The target is a hemerythrin family protein from a Calditrichota bacterium.

Target sequence: MTFMPWKDEYSVGVQLFDDQHQKMFQFINDLNDAMMDVEEQAVLFAIIEGLIEYTKKHFKDEEDNLRRHCFSGLAEHEAEHQKLTKSVIDFSVENKNHDSSVTVKVMDFLYHWITDHILDSDKKYSEFLKGKEIIGDV

Starting minibinder sequence: MSELKREGLETARAGIEYFKRKGDPKSKIIVAILEKLEKLIEKAPAKDVPYLRFLKEMAEQLLEKQDKELYEEVKRRQ

Computed backbone of the complex, before any changes:
Amino acid sequence: MTFMPWKDEYSVGVQLFDDQHQKMFQFINDLNDAMMDVEEQAVLFAIIEGLIEYTKKHFKDEEDNLRRHCFSGLAEHEAEHQKLTKSVIDFSVENKNHDSSVTVKVMDFLYHWITDHILDSDKKYSEFLKGKEIIGDV
Amino acid sequence: MSELKREGLETARAGIEYFKRKGDPKSKIIVAILEKLEKLIEKAPAKDVPYLRFLKEMAEQLLEKQDKELYEEVKRRQ
């Protein structure tokens, strides 16, 4: 069962970025599955670290494409990416030596972290990038 | 109180009561998880339906994974 299923309302109209967002959802779903297996707590932070690394790649890909096409909102988008990247790293460092109940706190943080960014920030480039060449991989 | 919030609280609290009685090390971990979920559900605004569903489903999936009979009993009551 998919805990946090992808929905059409999350689409930003750019196939590469929709695929990358879906992969970020997969990390969150994998983390939820790991939480449900309370005996395998060591894997939780490996999944979080994987998500952090994937987020950096995803944000770089967004920024590179927005920069290549001269998106007027690029500086604001980069600033939000810097805030989001710092917040997830700080959260991970602050919580890495805790029991499995910290996983609920992590899931709660990640829920807001990813949904707010996609729905509030990434939607701003949807119309601008329509029909433009997007370079990168999932 | 919204239906999602009521159901989420019922699910978390049933699990807390059940696993506290078992008392083994695994059950203590489950209780710690459920107590944190209970607090989040209590604080969540009743009108925030997507967030309440997110929290309720997390509690439900934990019960289902750890004790399917308990989960089914809770669902029957709801």

All structures here were predicted, and every effect on binding was judged from those models rather than measured.

## Mutant 1: positions 33 and 66

With leucine in place of both Ile33 and Gln66, the binder was predicted to hold the target far more loosely than the reference, the best design so far and at this point the starting one. Ile33 had nestled against the target's Met35, Ser101 and Val104, while Gln66 had hydrogen-bonded to the backbone of its Met36. Leucine branches differently from isoleucine and has no polar group, so either mutation could have mattered. The mutant could not be placed reliably.

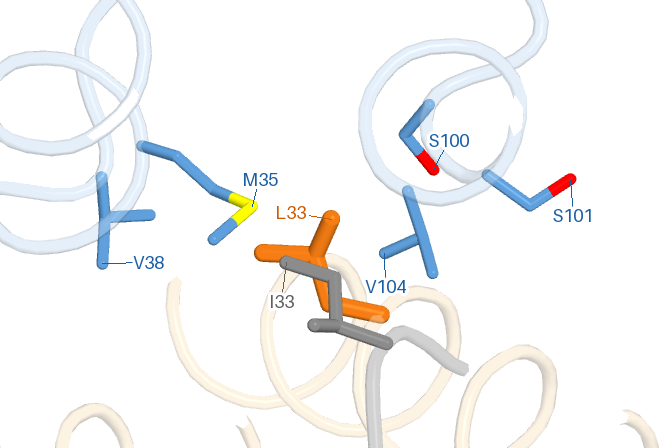
Leucine in place of Ile33 near the target's Met35, Ser101 and Val104, with the old side chain gray, the new one orange and target residues blue. Throughout, dashed lines are the polar contacts of just the one model drawn; the text goes by what most predictions agree on, which may be fewer bonds.

## Mutant 2: position 29

For leucine in place of Ile29, the model expected binding to fall sharply. Ile29, on the binder's second helix, had rested against the target's Val38. The mutant's position was uncertain, but since these side chains are isomers, shape probably mattered more than hydrophobicity.

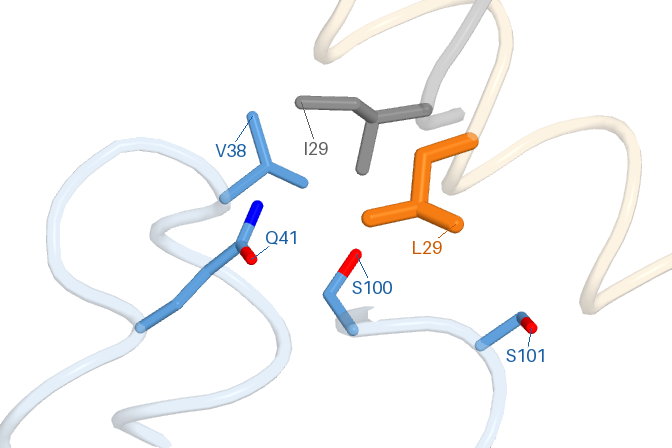
Leucine in place of Ile29, overlaid on the earlier pose near the target's Val38.

## Mutant 3: position 61

With tyrosine in place of Gln61, the modelled interface bound worse. From the third helix, Gln61 had hydrogen-bonded to the target's Asn32 and touched its Met36. A rigid ring may be unable to reproduce the amide's bond, though no dependable structure emerged to show this.

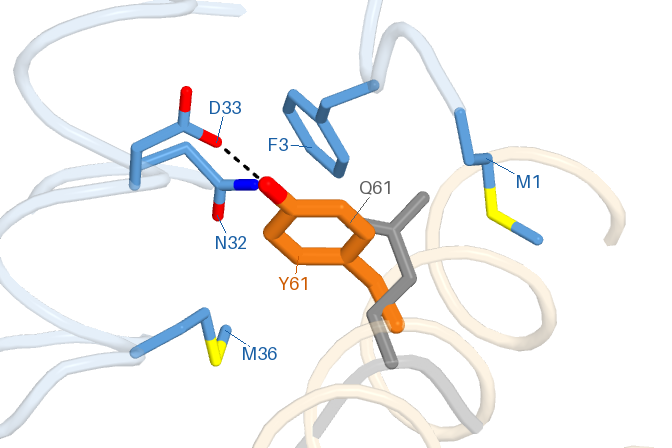
Tyrosine in place of Gln61 near the target's Asn32 and Met36.

## Mutant 4: position 51

With phenylalanine in place of Tyr51, predicted engagement with the target faded greatly. Tyr51 had lain against the target's Asp108, Tyr111 and His112 and hydrogen-bonded to Asp108. The binding mode became uncertain, and because only a hydroxyl was removed, that bond was probably an important anchor.

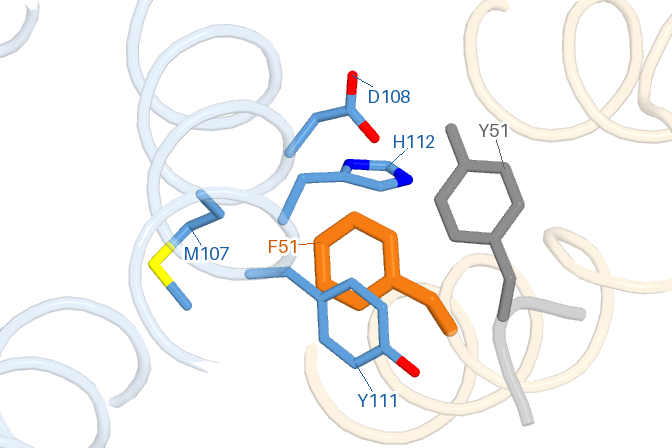
Phenylalanine in place of Tyr51, overlaid on the earlier pose near the target's Asp108, Tyr111 and His112.

## Mutant 5: position 32

With methionine in place of Ala32, the binder's predicted hold was far looser than the reference's. Ala32 had only grazed the target's Ser101, and the mutant found no convincing placement. This edge of the interface may not tolerate a larger side chain.

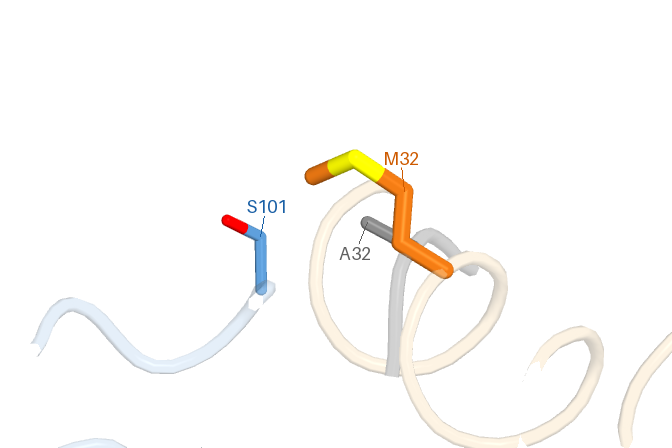
Methionine in place of Ala32 near the target's Ser101.

## Mutant 6: positions 7 and 54

For glutamine in place of Glu7 and isoleucine in place of Phe54, the model expected binding to rise sharply, and this mutant became the reference. Position 7, on the first helix, made no lasting target contact before or after. Ile54 kept the phenylalanine's contacts with the target's Phe3 and Tyr111 but not Met107. The binder's Met58 shifted from the target's Met35 to Met36, and Tyr51 lay less closely against Asp108 while keeping its hydrogen bond.

The smaller hydrophobic side chain may have let the helix settle better, but neither mutation was tested alone, so neither could be given the credit.

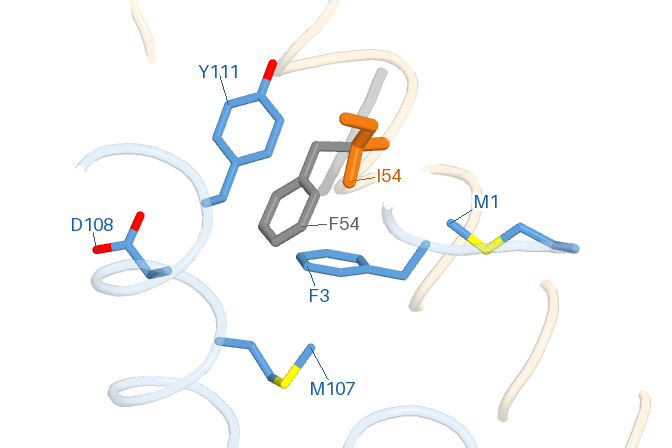
Isoleucine in place of Phe54 near the target's Phe3, Met107 and Tyr111.

## Mutant 7: position 37

With methionine in place of Leu37, the modelled interface bound better, and the mutation was carried forward into a new reference. Both side chains touched the target's Val104, but the binder's Lys36 now also reached Lys105, and its Leu40 reached Val104. Flexible, unbranched methionine perhaps let the second helix sit closer.

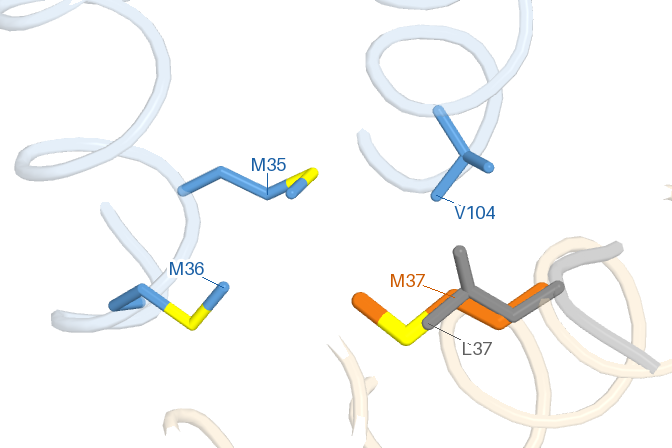
Methionine in place of Leu37 near the target's Val104.

## Mutant 8: positions 61 and 62

With phenylalanine in place of Gln61 and tyrosine in place of Leu62, predicted engagement dropped steeply. Both original residues had touched the target's Met36, and Gln61 had also met its Met1 and bonded to Asn32. Phenylalanine cannot make that bond, and two rings may have crowded Met36, though the modelled arrangement was unreliable.

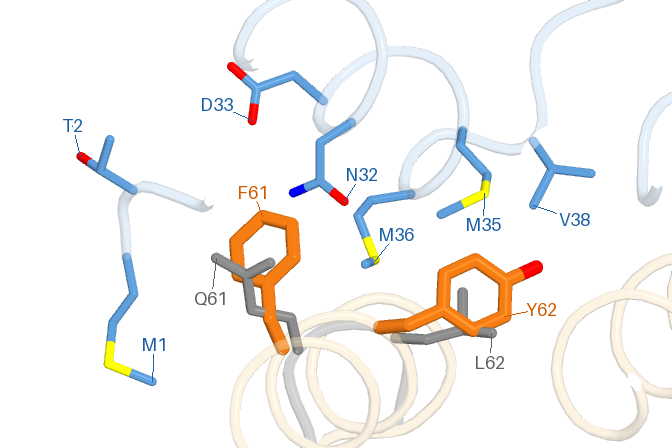
Phenylalanine in place of Gln61 and tyrosine in place of Leu62, overlaid on the earlier pose near the target's Asn32 and Met36.

## Mutant 9: positions 32 and 40

With valine in place of Ala32 and histidine in place of Leu40, the binder was predicted to hold on far more loosely. Val32 still only brushed the target's Ser101. His40 kept the leucine's contacts with the target's Val104 and Asp108 and added Lys105, but the binder's Lys36 lost Ser101, hydrogen bond included, and Val102. Either added bulk at 32 or a polar ring beside Val104 could have been responsible.

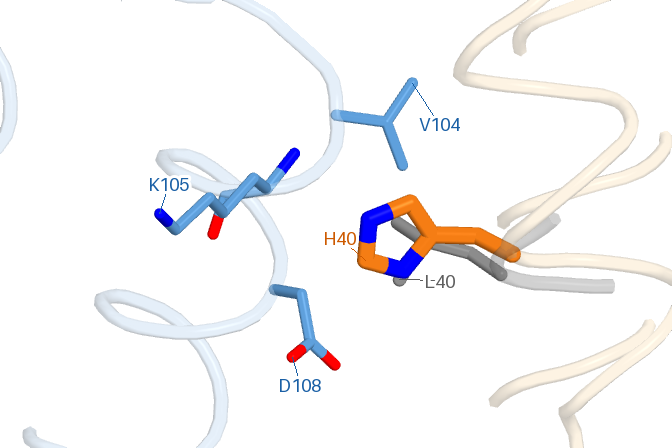
Histidine in place of Leu40 near the target's Val104, Lys105 and Asp108.

## Mutant 10: position 65

For glutamate in place of Lys65, the model expected a large fall in binding. In the reference, Lys65 formed a salt bridge with the target's Asp37. Reversing the charge presumably turned attraction into repulsion, although the mutant could not be positioned with confidence.

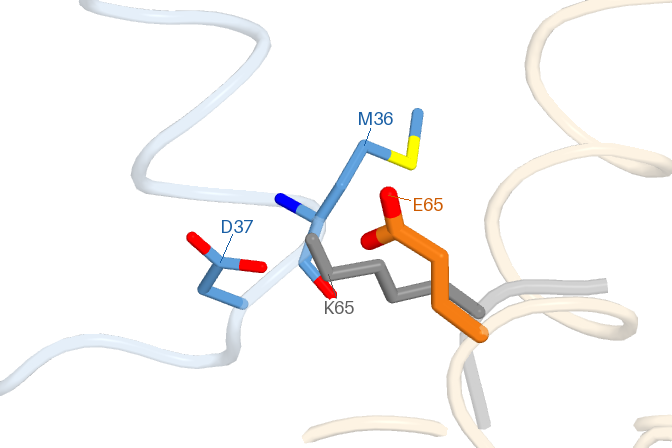
Glutamate in place of Lys65 near the target's Met36 and Asp37.

## Mutant 11: positions 36 and 58

With tyrosine in place of Lys36 and arginine in place of Met58, the modelled interface bound much worse. Tyr36 kept the target's Val104 and Lys105 but lost Val102 and the bond to Ser101. Arg58 kept the target's Phe3 and Met36 and gained a hydrogen bond to Asn32, but lost Met107. The binder's Ile33 also left Ser101, and its Met37 and Leu40 left Val104. A charge among hydrophobic residues may have been costly, though the two mutations could not be separated.

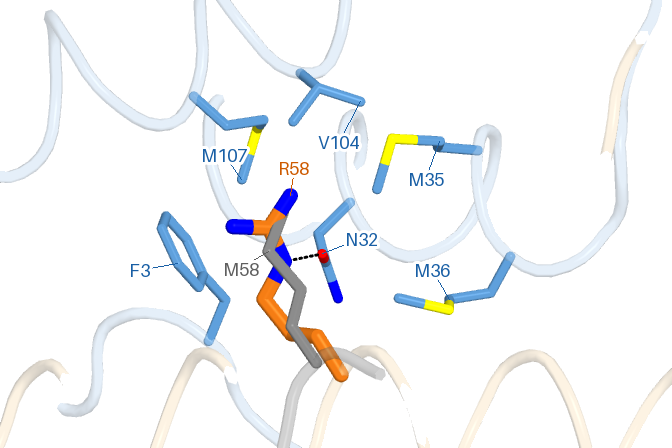
Arginine in place of Met58 near the target's Phe3, Asn32, Met36 and Met107.

## Mutant 12: positions 37 and 61

With isoleucine in place of Met37 and tyrosine in place of Gln61, predicted engagement faded. Ile37 still touched the target's Val104, but the Lys36 and Leu40 contacts that had arrived with methionine disappeared. Tyr61 stayed against the target's Met1 and Met36, trading the Asn32 hydrogen bond for one to the backbone of Met1, a residue the binder's Met58 now also touched. Both mutations may have contributed, as tyrosine alone had already fared worse in an earlier background.

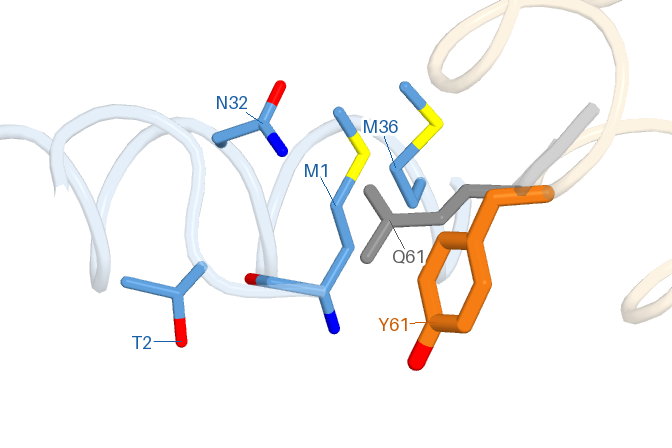
Tyrosine in place of Gln61 near the target's Met1, Asn32 and Met36.

## Mutant 13: position 57

With tyrosine in place of Glu57, the binder's predicted grip was far looser. Glu57 had touched only the target's Met1, whereas tyrosine bonded to that residue's backbone and also reached Thr2 and Phe3. However, the binder's Gln61 lost Met1, and its Lys36 lost both Lys105 and the Ser101 bond. Local gains seemed to come at a cost elsewhere.

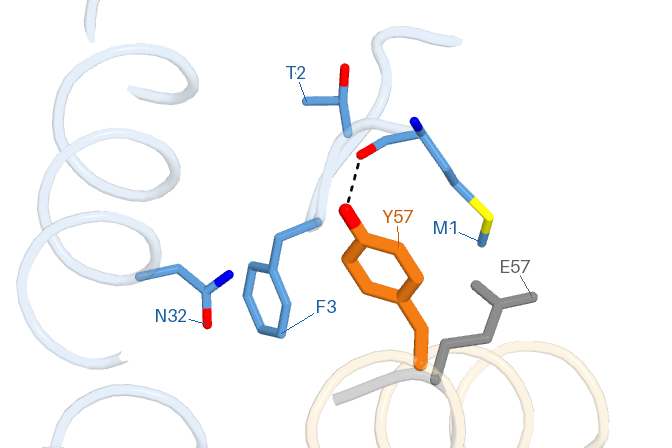
Tyrosine in place of Glu57 near the target's Met1, Thr2 and Phe3.

## Mutant 14: position 57

For valine in place of Glu57, the model expected binding to fall steeply. Valine made no persistent target contact, and the binder's Lys36 suffered the same two losses. Since both a large and a small replacement failed, glutamate's charge or helix-forming tendency may have mattered, but the contacts did not show how.

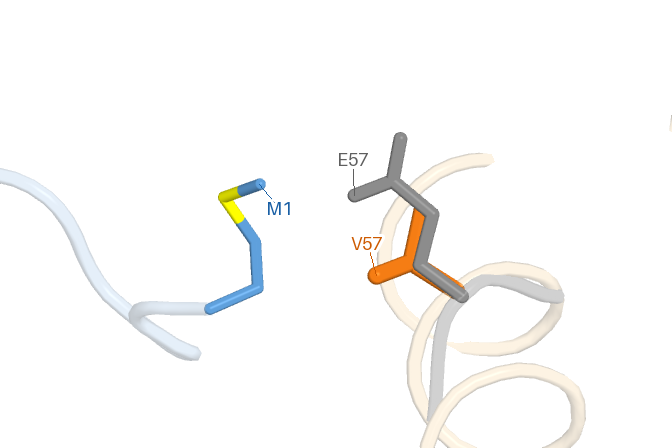
Valine in place of Glu57 near the target's Met1.

## Mutant 15: position 32

With arginine in place of Ala32, the modelled interface bound far worse. Where alanine had skimmed the target's Ser101, arginine formed a salt bridge with its Asp99, but the binder's Lys36 lost its bond to Ser101. Every enlargement tried here had accompanied a large predicted loss, suggesting that smallness mattered more than a new charge pair.

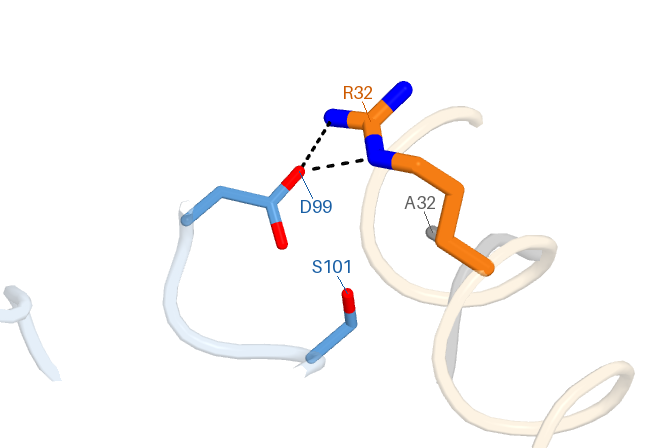
Arginine in place of Ala32 near the target's Asp99 and Ser101.

## Mutant 16: positions 33 and 58

With methionine in place of Ile33 and lysine in place of Met58, predicted engagement weakened greatly, and no trustworthy binding mode emerged. Ile33 had fitted against the target's Met35, Ser101 and Val104, and Met58 against its Phe3, Met36 and Met107. Losing the branched shape, burying a charge, or both could explain the result.

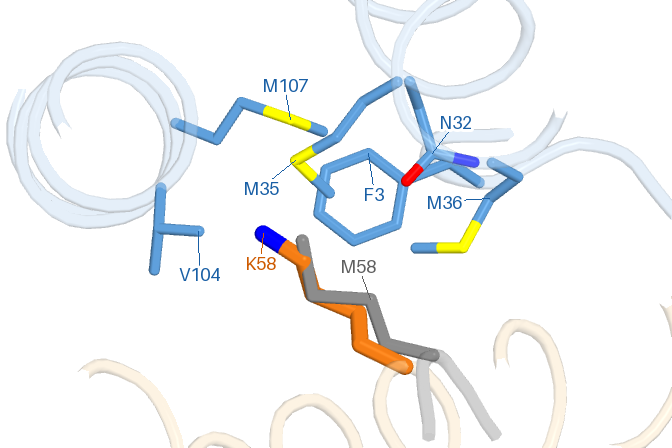
Lysine in place of Met58 near the target's Phe3, Met36 and Met107.

## Mutant 17: position 36

With aspartate in place of Lys36, the binder was predicted to hold on more loosely than the reference. Aspartate still touched the target's Ser101 and Val104 but lost the Ser101 hydrogen bond, along with Val102 and Lys105. The binder's Ile33 left Ser101, while its Met37 gained the target's Met36. Lysine's reach and ability to donate a hydrogen bond probably suited this site better.

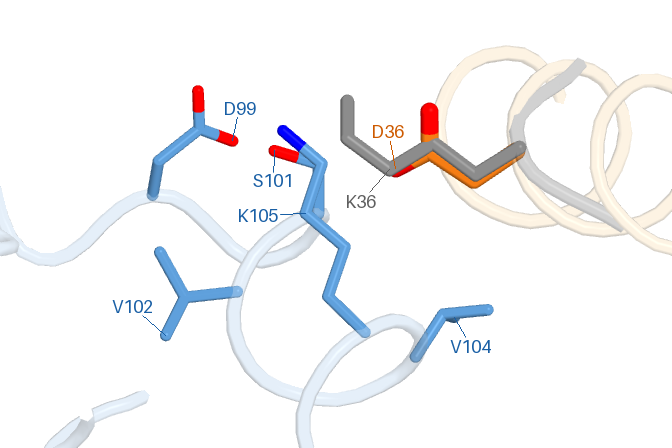
Aspartate in place of Lys36 near the target's Ser101, Val102, Val104 and Lys105.

## The resulting design

The best design overall was mutant 7, with glutamine in place of Glu7, methionine in place of Leu37 and isoleucine in place of Phe54. Its interface was modelled with confidence, and it was predicted to bind far better than the starting design.

Final sequence: MSELKRQGLETARAGIEYFKRKGDPKSKIIVAILEKMEKLIEKAPAKDVPYLRILKEMAEQLLEKQDKELYEEVKRRQ

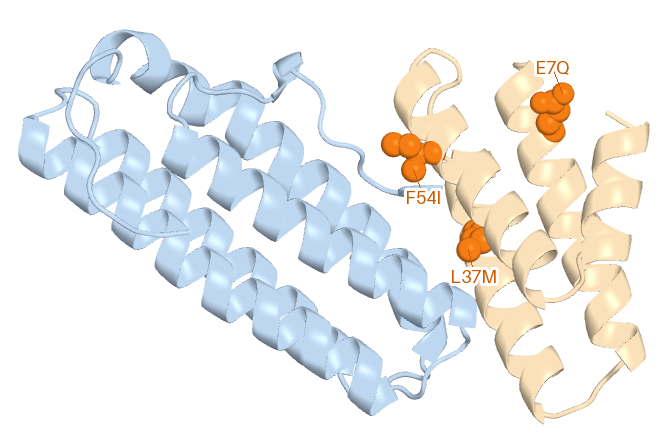
The final complex, with the target pale blue, the binder pale orange and the side chains that differ from the start as orange spheres.

The predictions favored a hydrophobic core spread over two binder helices. On the second, Ile29 met the target's Val38, while Ile33, a flexible Met37 and Leu40 gathered around its Val104. On the third, Ile54 and Met58 covered the target's Phe3, with Ile54 also meeting Tyr111, and Met58 and Leu62 meeting Met36.

Around that core, the models favored specific polar partners: Tyr51's hydroxyl for the target's Asp108, Gln61's amide for Asn32, a positive Lys65 for Asp37 and a long Lys36 for Ser101. The binder's Gln66 also bonded to the target's backbone, and position 57 did best as glutamate.

The predictions argued against enlarging the binder's Ala32, reshaping Ile29, putting rings at 61 or acids at 36 and 65. Less certainly, since these mutations came in pairs, they disfavored replacing Ile33 or putting a positive charge at 58. They gave no support to adding a hydrogen bond or salt bridge at the expense of established contacts.